# Fitting an antibody to Arabidopsis NERD

How can one binding surface accommodate both flexible, positively charged side chains and exposed hydrophobic ones? That was the problem at this site on zinc finger CCCH domain-containing protein 19 (NERD) of Arabidopsis thaliana, where a loop rich in arginine and lysine lay beside helices bearing leucine and phenylalanine.

Target sequence: SDETMEWASKELLDLVVHMRRGDRSFLPMLEVQTLLLAYIKRYNLRDPRRKSQVICDSRLQNLFGKSHVGHFEMLNLLDSHFLK

Starting antibody Fv: VH: QVQLVESGGGVVQPGRSLRLSCTASGFTFNDFDMHWVRQAPGKGLEWVAAFSFDGRDKWYADSVKGRFTISRDNSKNILFLQMDSLRLEDTAVYYCARNDWADAFDIWGQGTLVTFSS VL: DIQMTQSPSSVSASVGDRVTITCRASQGIYEMLAWYQQKPGKAPKLLIYDASSLQSGVPSRFSGSGSGSDFTLTISSLQPEDFATYYCQQTNVFPYTFGGGTKVEHK

The two are predicted to dock like this:
Amino acid sequence: SDETMEWASKELLDLVVHMRRGDRSFLPMLEVQTLLLAYIKRYNLRDPRRKSQVICDSRLQNLFGKSHVGHFEMLNLLDSHFLK
Amino acid sequence: QVQLVESGGGVVQPGRSLRLSCTASGFTFNDFDMHWVRQAPGKGLEWVAAFSFDGRDKWYADSVKGRFTISRDNSKNILFLQMDSLRLEDTAVYYCARNDWADAFDIWGQGTLVTFSS
Amino acid sequence: DIQMTQSPSSVSASVGDRVTITCRASQGIYEMLAWYQQKPGKAPKLLIYDASSLQSGVPSRFSGSGSGSDFTLTISSLQPEDFATYYCQQTNVFPYTFGGGTKVEHK
Repeated sequence: SDETMEWASKELLDLVVHMRRGDRSFLPMLEVQTLLLAYIKRYNLRDPRRKSQVICDSRLQNLFGKSHVGHFEMLNLLDSHFLK
Repeated sequence: QVQLVESGGGVVQPGRSLRLSCTASGFTFNDFDMHWVRQAPGKGLEWVAAFSFDGRDKWYADSVKGRFTISRDNSKNILFLQMDSLRLEDTAVYYCARNDWADAFDIWGQGTLVTFSS
Repeated sequence: DIQMTQSPSSVSASVGDRVTITCRASQGIYEMLAWYQQKPGKAPKLLIYDASSLQSGVPSRFSGSGSGSDFTLTISSLQPEDFATYYCQQTNVFPYTFGGGTKVEHK
């Protein structure tokens, strides 16, 4: 609800709201993972020289604190962005 | 030219161990996440494990957690699956597979069969 | 885990037939779905990635469609070499689960 703490970090909510056209409702980890991987695909963020590497755009750089992340690395980093 | 070749399958007794190898050639092994997938005789495909290109992350299917260990030797272009505490339910052809850009498996080995003697 | 439900389990068809196979995910996976062909005693072969993109070297009679939770593989005119088992796979999140398979066999 409007009166509760947000379920996710500002950076994660920014990604969620972007992909869900403004919907900031709670998503469980599995749905956030599907959303993140779909985002990477939509914006073609994988390194063409090393496809298991993601070249972070500004949004993912804010989320992960890195300019490049590995596929499995980024999924592991999501946990800290869930606040409740 | 791009090729994956599994070896190490065989006939074992339940409760024993077996180590599978998958040798890669024709591509830069260190650039690719790698997977093991198994198929019981007459059954469908079951994903077993993944190991990241950089050696930092491993994932396992719940059915094999604590019993199987995936590893890789990037200097020799070999992917391994150490299978401990083997059960009859582990009977399958085991494939290694390369994870492509779209996270589909574009290159597969021929498979190596693991079966049991009673 | 994301469950993949594939139907039908088998199809009897003749050369020249249009064959359609469906795959349903237990939650949305966007377009992150692959299709494979497998012949007896052989490894699977990638046909389609990203739901609708044709893998290099795969004949154009194969096509994929769908997004979200519902996906279809179509063979527009079945050829003798197309009798095989077909699997879908979600490629969104681990574990990358497979459908149960659809066997396309001689009528």

All structures and binding effects were computed rather than measured. Antibody residues are labelled heavy or light and numbered sequentially along each chain. Each variant was built on the incumbent, the best design so far.

## 1. Heavy Asp100→Trp

Heavy Asp100, in CDR-H3, made a backbone hydrogen bond to target Lys51. With tryptophan there, the variant ranked below the incumbent. The model could not place it reliably, but a bulky neutral ring may have suited the basic loop less than a small acid did.

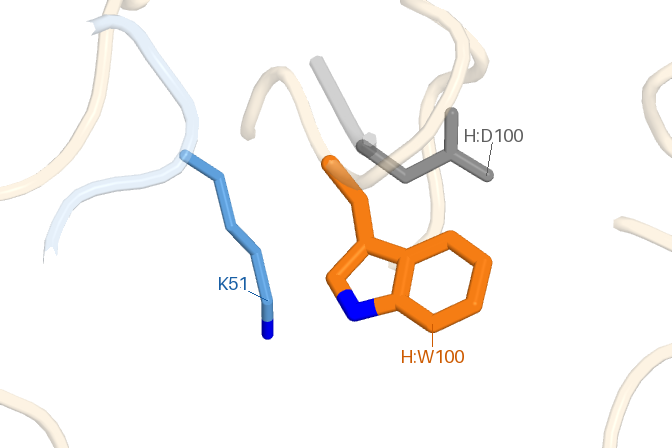
Heavy Asp100→Trp near target Lys51, with the old side chain gray, the new one orange and the target blue. Dashes in these pictures mark polar contacts in a single prediction; only those that persist from model to model count as bonds in the text.

## 2. Heavy Asn99→Glu

Heavy Asn99, also in CDR-H3, only grazed target Lys51. The glutamate variant was predicted to lose affinity, and its pose was uncertain. Since its charge should suit lysine, its extra length may have been the difficulty.

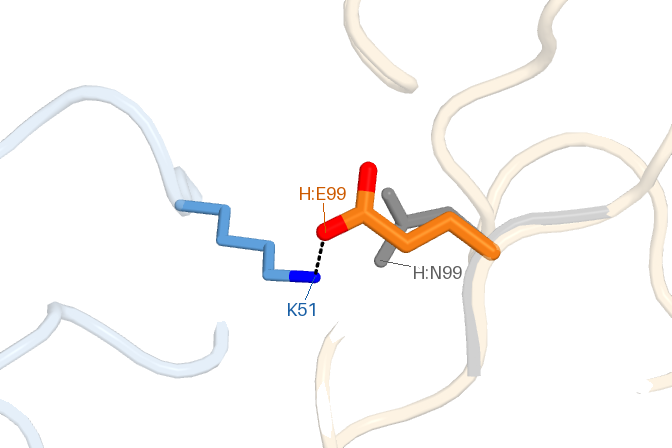
Heavy Asn99→Glu near target Lys51, with the old binder overlaid on the new pose.

## 3. Heavy Asn99→Asp

The same asparagine, at the fringe of target Lys51, became aspartate. By the model's reckoning this was a far stronger binder, and it became the incumbent.

Heavy Asp99 lay against target Lys51 and formed a salt bridge with it. Heavy Trp101 gained a backbone hydrogen bond to target Arg46, and heavy Asp103 a salt bridge to target Lys41. Aspartate probably succeeded by adding charge while, unlike glutamate, keeping asparagine's size.

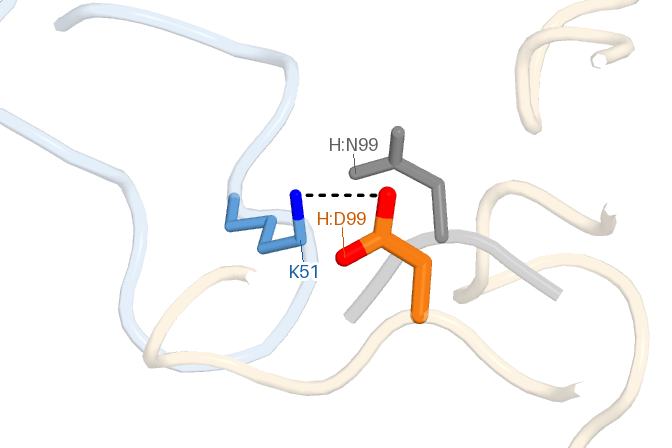
Heavy Asn99→Asp near target Lys51.

## 4. Heavy Phe32→Ile, Phe53→Lys and Asp103→Glu

Heavy Phe32 had no steady contact, heavy Phe53 rested on target Arg50 and Ser52, and heavy Asp103 paired with target Lys41, Arg46 and Lys51. Against the incumbent, the triple replacement ranked far worse and gave no dependable pose. Lysine beside a basic loop was one plausible cause, though no replacement was tested alone.

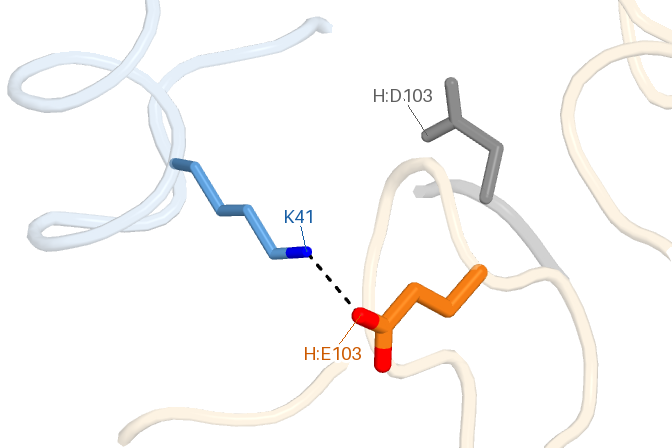
Heavy Asp103→Glu near target Lys41, with the old binder overlaid on the new pose.

## 5. Light Asp50→Gln and Asn92→Ile

Light Asp50 formed a salt bridge with target Lys41, while light Asn92 touched target Thr34. This variant was expected to lose much of its affinity. Its contacts were unresolved, but removing a charge, a polar partner for threonine, or both could have been responsible.

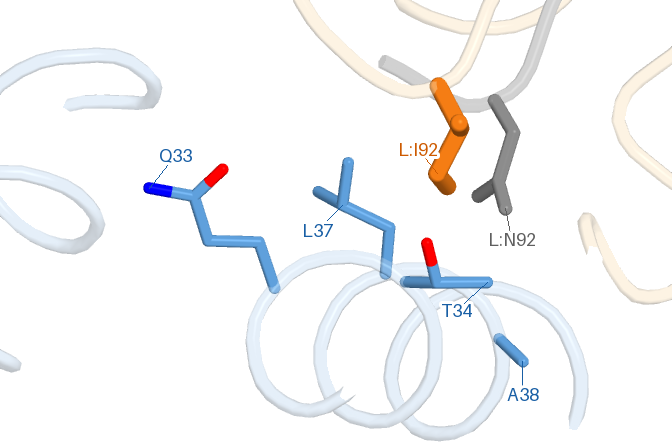
Light Asn92→Ile with target Gln33, Thr34, Leu37 and Ala38.

## 6. Heavy Phe32→Tyr and Phe51→Ile, light Glu31→Ser

None of the three outgoing residues touched the target consistently. The model judged the variant a far stronger binder, so all three replacements were carried forward.

Heavy Tyr32 settled against target Lys51, heavy Ile51 brushed target Phe72, and light Ser31 found no steady partner. Heavy Asp31 gained backbone hydrogen bonds with target Lys51 and Ser52, although losses included the heavy Asp99 salt bridge. Better seating of CDR-H1 may explain the gain, which cannot be assigned to one replacement.

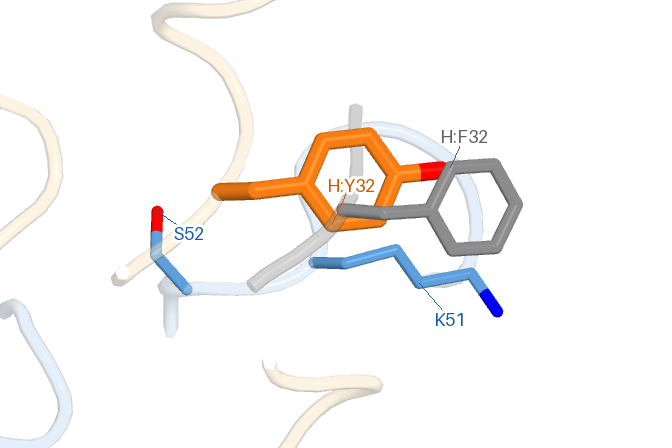
Heavy Phe32→Tyr with target Lys51 and Ser52.

## 7. Light Met32→Phe and Asp50→Trp

Light Met32 lay against target Leu37, Ala38 and Lys41, and light Asp50 paired with that lysine. The comparison with the incumbent came out far worse.

Light Phe32 retained only the leucine and alanine contacts, while light Trp50 touched the lysine without offsetting its charge. Salt bridges from heavy Asp100 and Asp103 also disappeared. These losses probably outweighed new heavy-chain contacts with target Arg49 and Arg50.

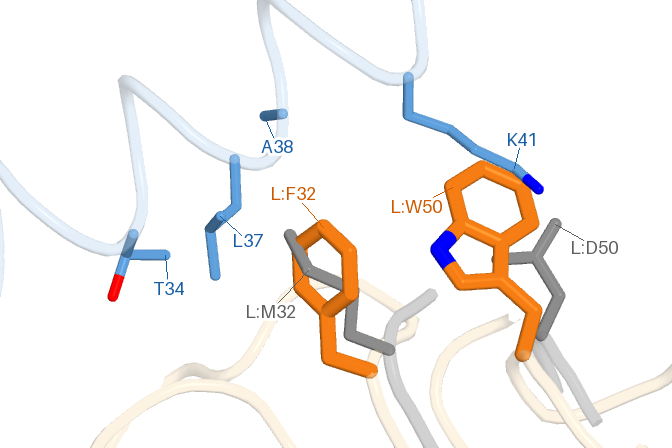
Light Met32→Phe and Asp50→Trp with target Thr34, Leu37, Ala38 and Lys41.

## 8. Heavy Asp31→Pro, light Ser31→Glu

Heavy Asp31 formed a salt bridge with target Arg50 and backbone hydrogen bonds with target Lys51 and Ser52. Light Ser31 had no stable contact. Predicted affinity fell sharply, and no trustworthy pose emerged. Proline lacks both a charge and a backbone NH, so it may have disrupted the loop pairing, though the glutamate could have contributed.

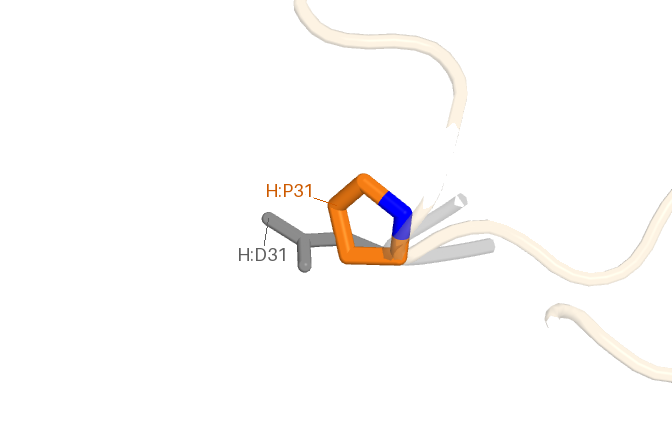
Heavy Asp31→Pro, with the old binder overlaid on the new pose.

## 9. Heavy Tyr32→Asp and Phe53→Leu

Heavy Tyr32 contacted target Lys51, and heavy Phe53 covered target Ser52 and Gln53. As modelled, the variant bound far more weakly than the incumbent.

Heavy Asp32 gained a salt bridge to target Lys51, and heavy Leu53 touched target Arg50 and Ser52. However, heavy Asp31 lost its backbone pairing, and heavy Arg98 now sat near the like-charged lysine. The added salt bridge apparently could not compensate.

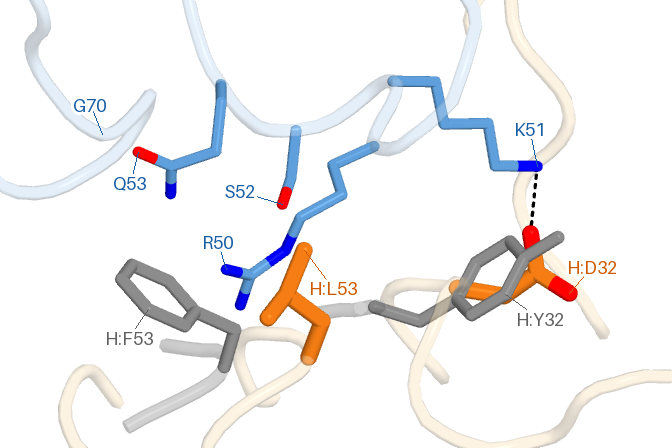
Heavy Tyr32→Asp and Phe53→Leu with target Arg50, Lys51, Ser52 and Gln53.

## 10. Heavy Phe53→Tyr, light Met32→Trp

Heavy Phe53 met target Ser52 and Gln53, while light Met32 met target Leu37, Ala38 and Lys41. The variant ranked above the incumbent and took its place.

Heavy Tyr53 additionally reached target Arg50, to which heavy Asn30 gained a backbone hydrogen bond. Light Trp32 spanned target Leu37, Lys41 and Arg46. Broad rings can lie along arginine and lysine side chains, so either replacement may have offset the contacts lost at target Gln33 and Thr34.

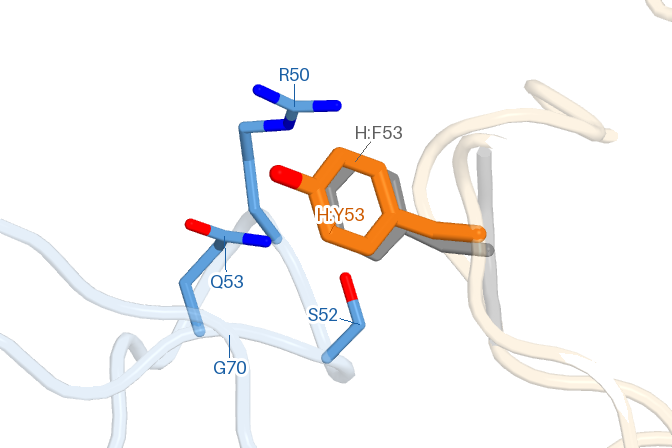
Heavy Phe53→Tyr with target Arg50, Ser52, Gln53 and Gly70.

## 11. Heavy Trp101→Thr, light Asn92→His

Heavy Trp101 nestled among target Leu37, Ile40, Arg46, Lys51 through Val54, and His71. Light Asn92 hydrogen-bonded to target Thr34. The variant was predicted to suffer a large loss of affinity. Its geometry remained uncertain, but threonine was probably too small for that pocket. The histidine's share was unknown.

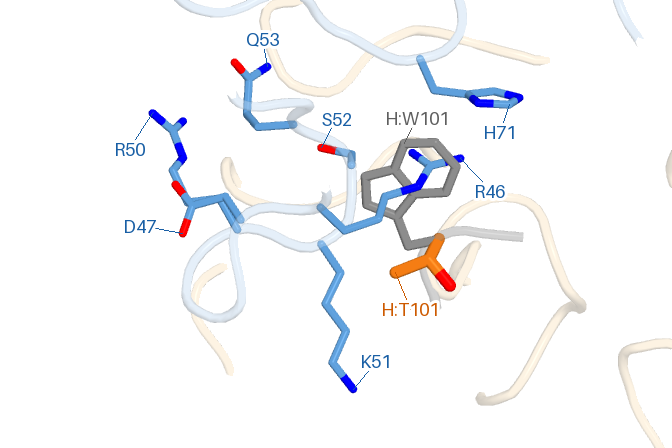
Heavy Trp101→Thr with target residues including Arg46, Lys51, Gln53 and His71.

## 12. Heavy Ile51→Val, light Asn92→Asp and Phe94→Met

Heavy Ile51 skimmed target Phe72, light Asn92 hydrogen-bonded to target Thr34, and light Phe94 touched target Phe72 and Leu75. The model rated this a weaker binder than the incumbent.

Heavy Val51 and light Asp92 preserved their predecessors' contacts, but light Met94 no longer reached target Leu75. Reduced hydrophobic coverage may have mattered, although gains elsewhere left the explanation incomplete.

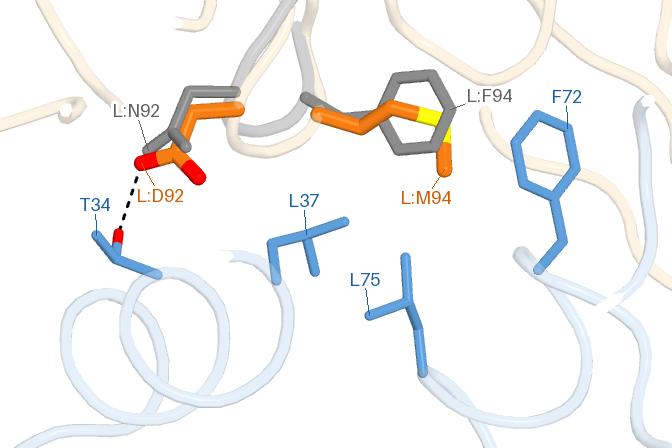
Light Asn92→Asp and Phe94→Met with target Thr34, Leu37, Phe72 and Leu75.

## 13. Heavy Asp100→His

Heavy Asp100 by now formed a salt bridge with target Lys51. Histidine ranked far below the incumbent and could not be positioned with confidence. Like tryptophan earlier, it removed the negative charge, suggesting that this position needed an acid.

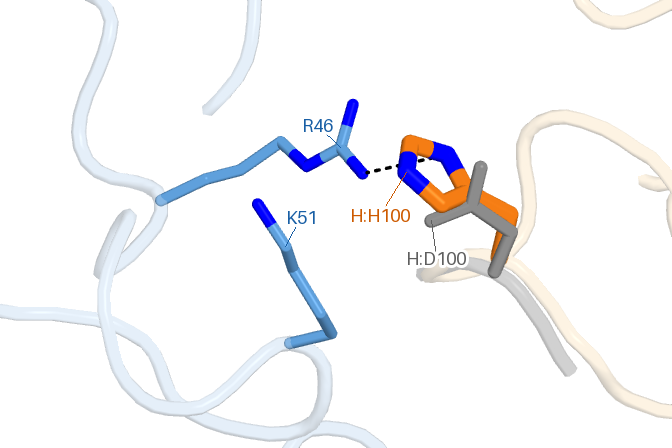
Heavy Asp100→His with target Arg46 and Lys51.

## 14. Heavy Trp101→Met

Besides filling its pocket, heavy Trp101 hydrogen-bonded to the backbone of target Gln53. The methionine variant was expected to bind far more weakly, and its pose was unresolved. Hydrophobicity alone seemed insufficient: methionine, like threonine, lacks the broad indole ring and its NH donor.

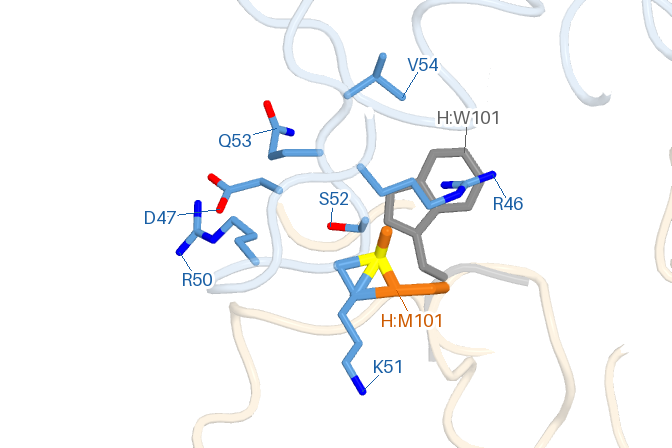
Heavy Trp101→Met with target residues including Arg46, Lys51, Gln53 and Val54.

## What the predictions favored

Variant 10 was the best overall, ranking far above the start with a confidently predicted interface. It carried heavy Phe32→Tyr, Phe51→Ile, Phe53→Tyr and Asn99→Asp, plus light Glu31→Ser and Met32→Trp.

Final antibody Fv: VH: QVQLVESGGGVVQPGRSLRLSCTASGFTFNDYDMHWVRQAPGKGLEWVAAISYDGRDKWYADSVKGRFTISRDNSKNILFLQMDSLRLEDTAVYYCARDDWADAFDIWGQGTLVTFSS VL: DIQMTQSPSSVSASVGDRVTITCRASQGIYSWLAWYQQKPGKAPKLLIYDASSLQSGVPSRFSGSGSGSDFTLTISSLQPEDFATYYCQQTNVFPYTFGGGTKVEHK

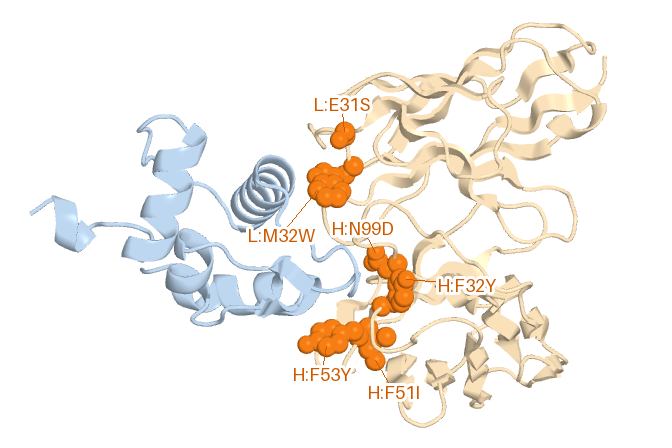
The final complex, with the target pale blue, the binder pale orange and side chains differing from the start as orange spheres.

The predictions favored a central heavy Trp101 supported by short acids: heavy Asp31, Asp100 and Asp103 and light Asp50, facing target Arg50, Lys51, Arg46 and Lys41 respectively. Aspartate was also preferred at heavy position 99, although its own salt bridge did not persist.

Aromatic side chains completed the favored surface, though the evidence came from combined replacements. Heavy Tyr32 and Tyr53 lay along the basic loop, light Trp32 reached target Leu37, and light Phe94 joined the unchanged heavy Trp59 over target Phe72 and Leu75. The predictions argued against shrinking the central tryptophan, neutralizing or lengthening the aspartates, and disturbing the backbone pairing between heavy Asp31 and the target loop, even in exchange for another salt bridge.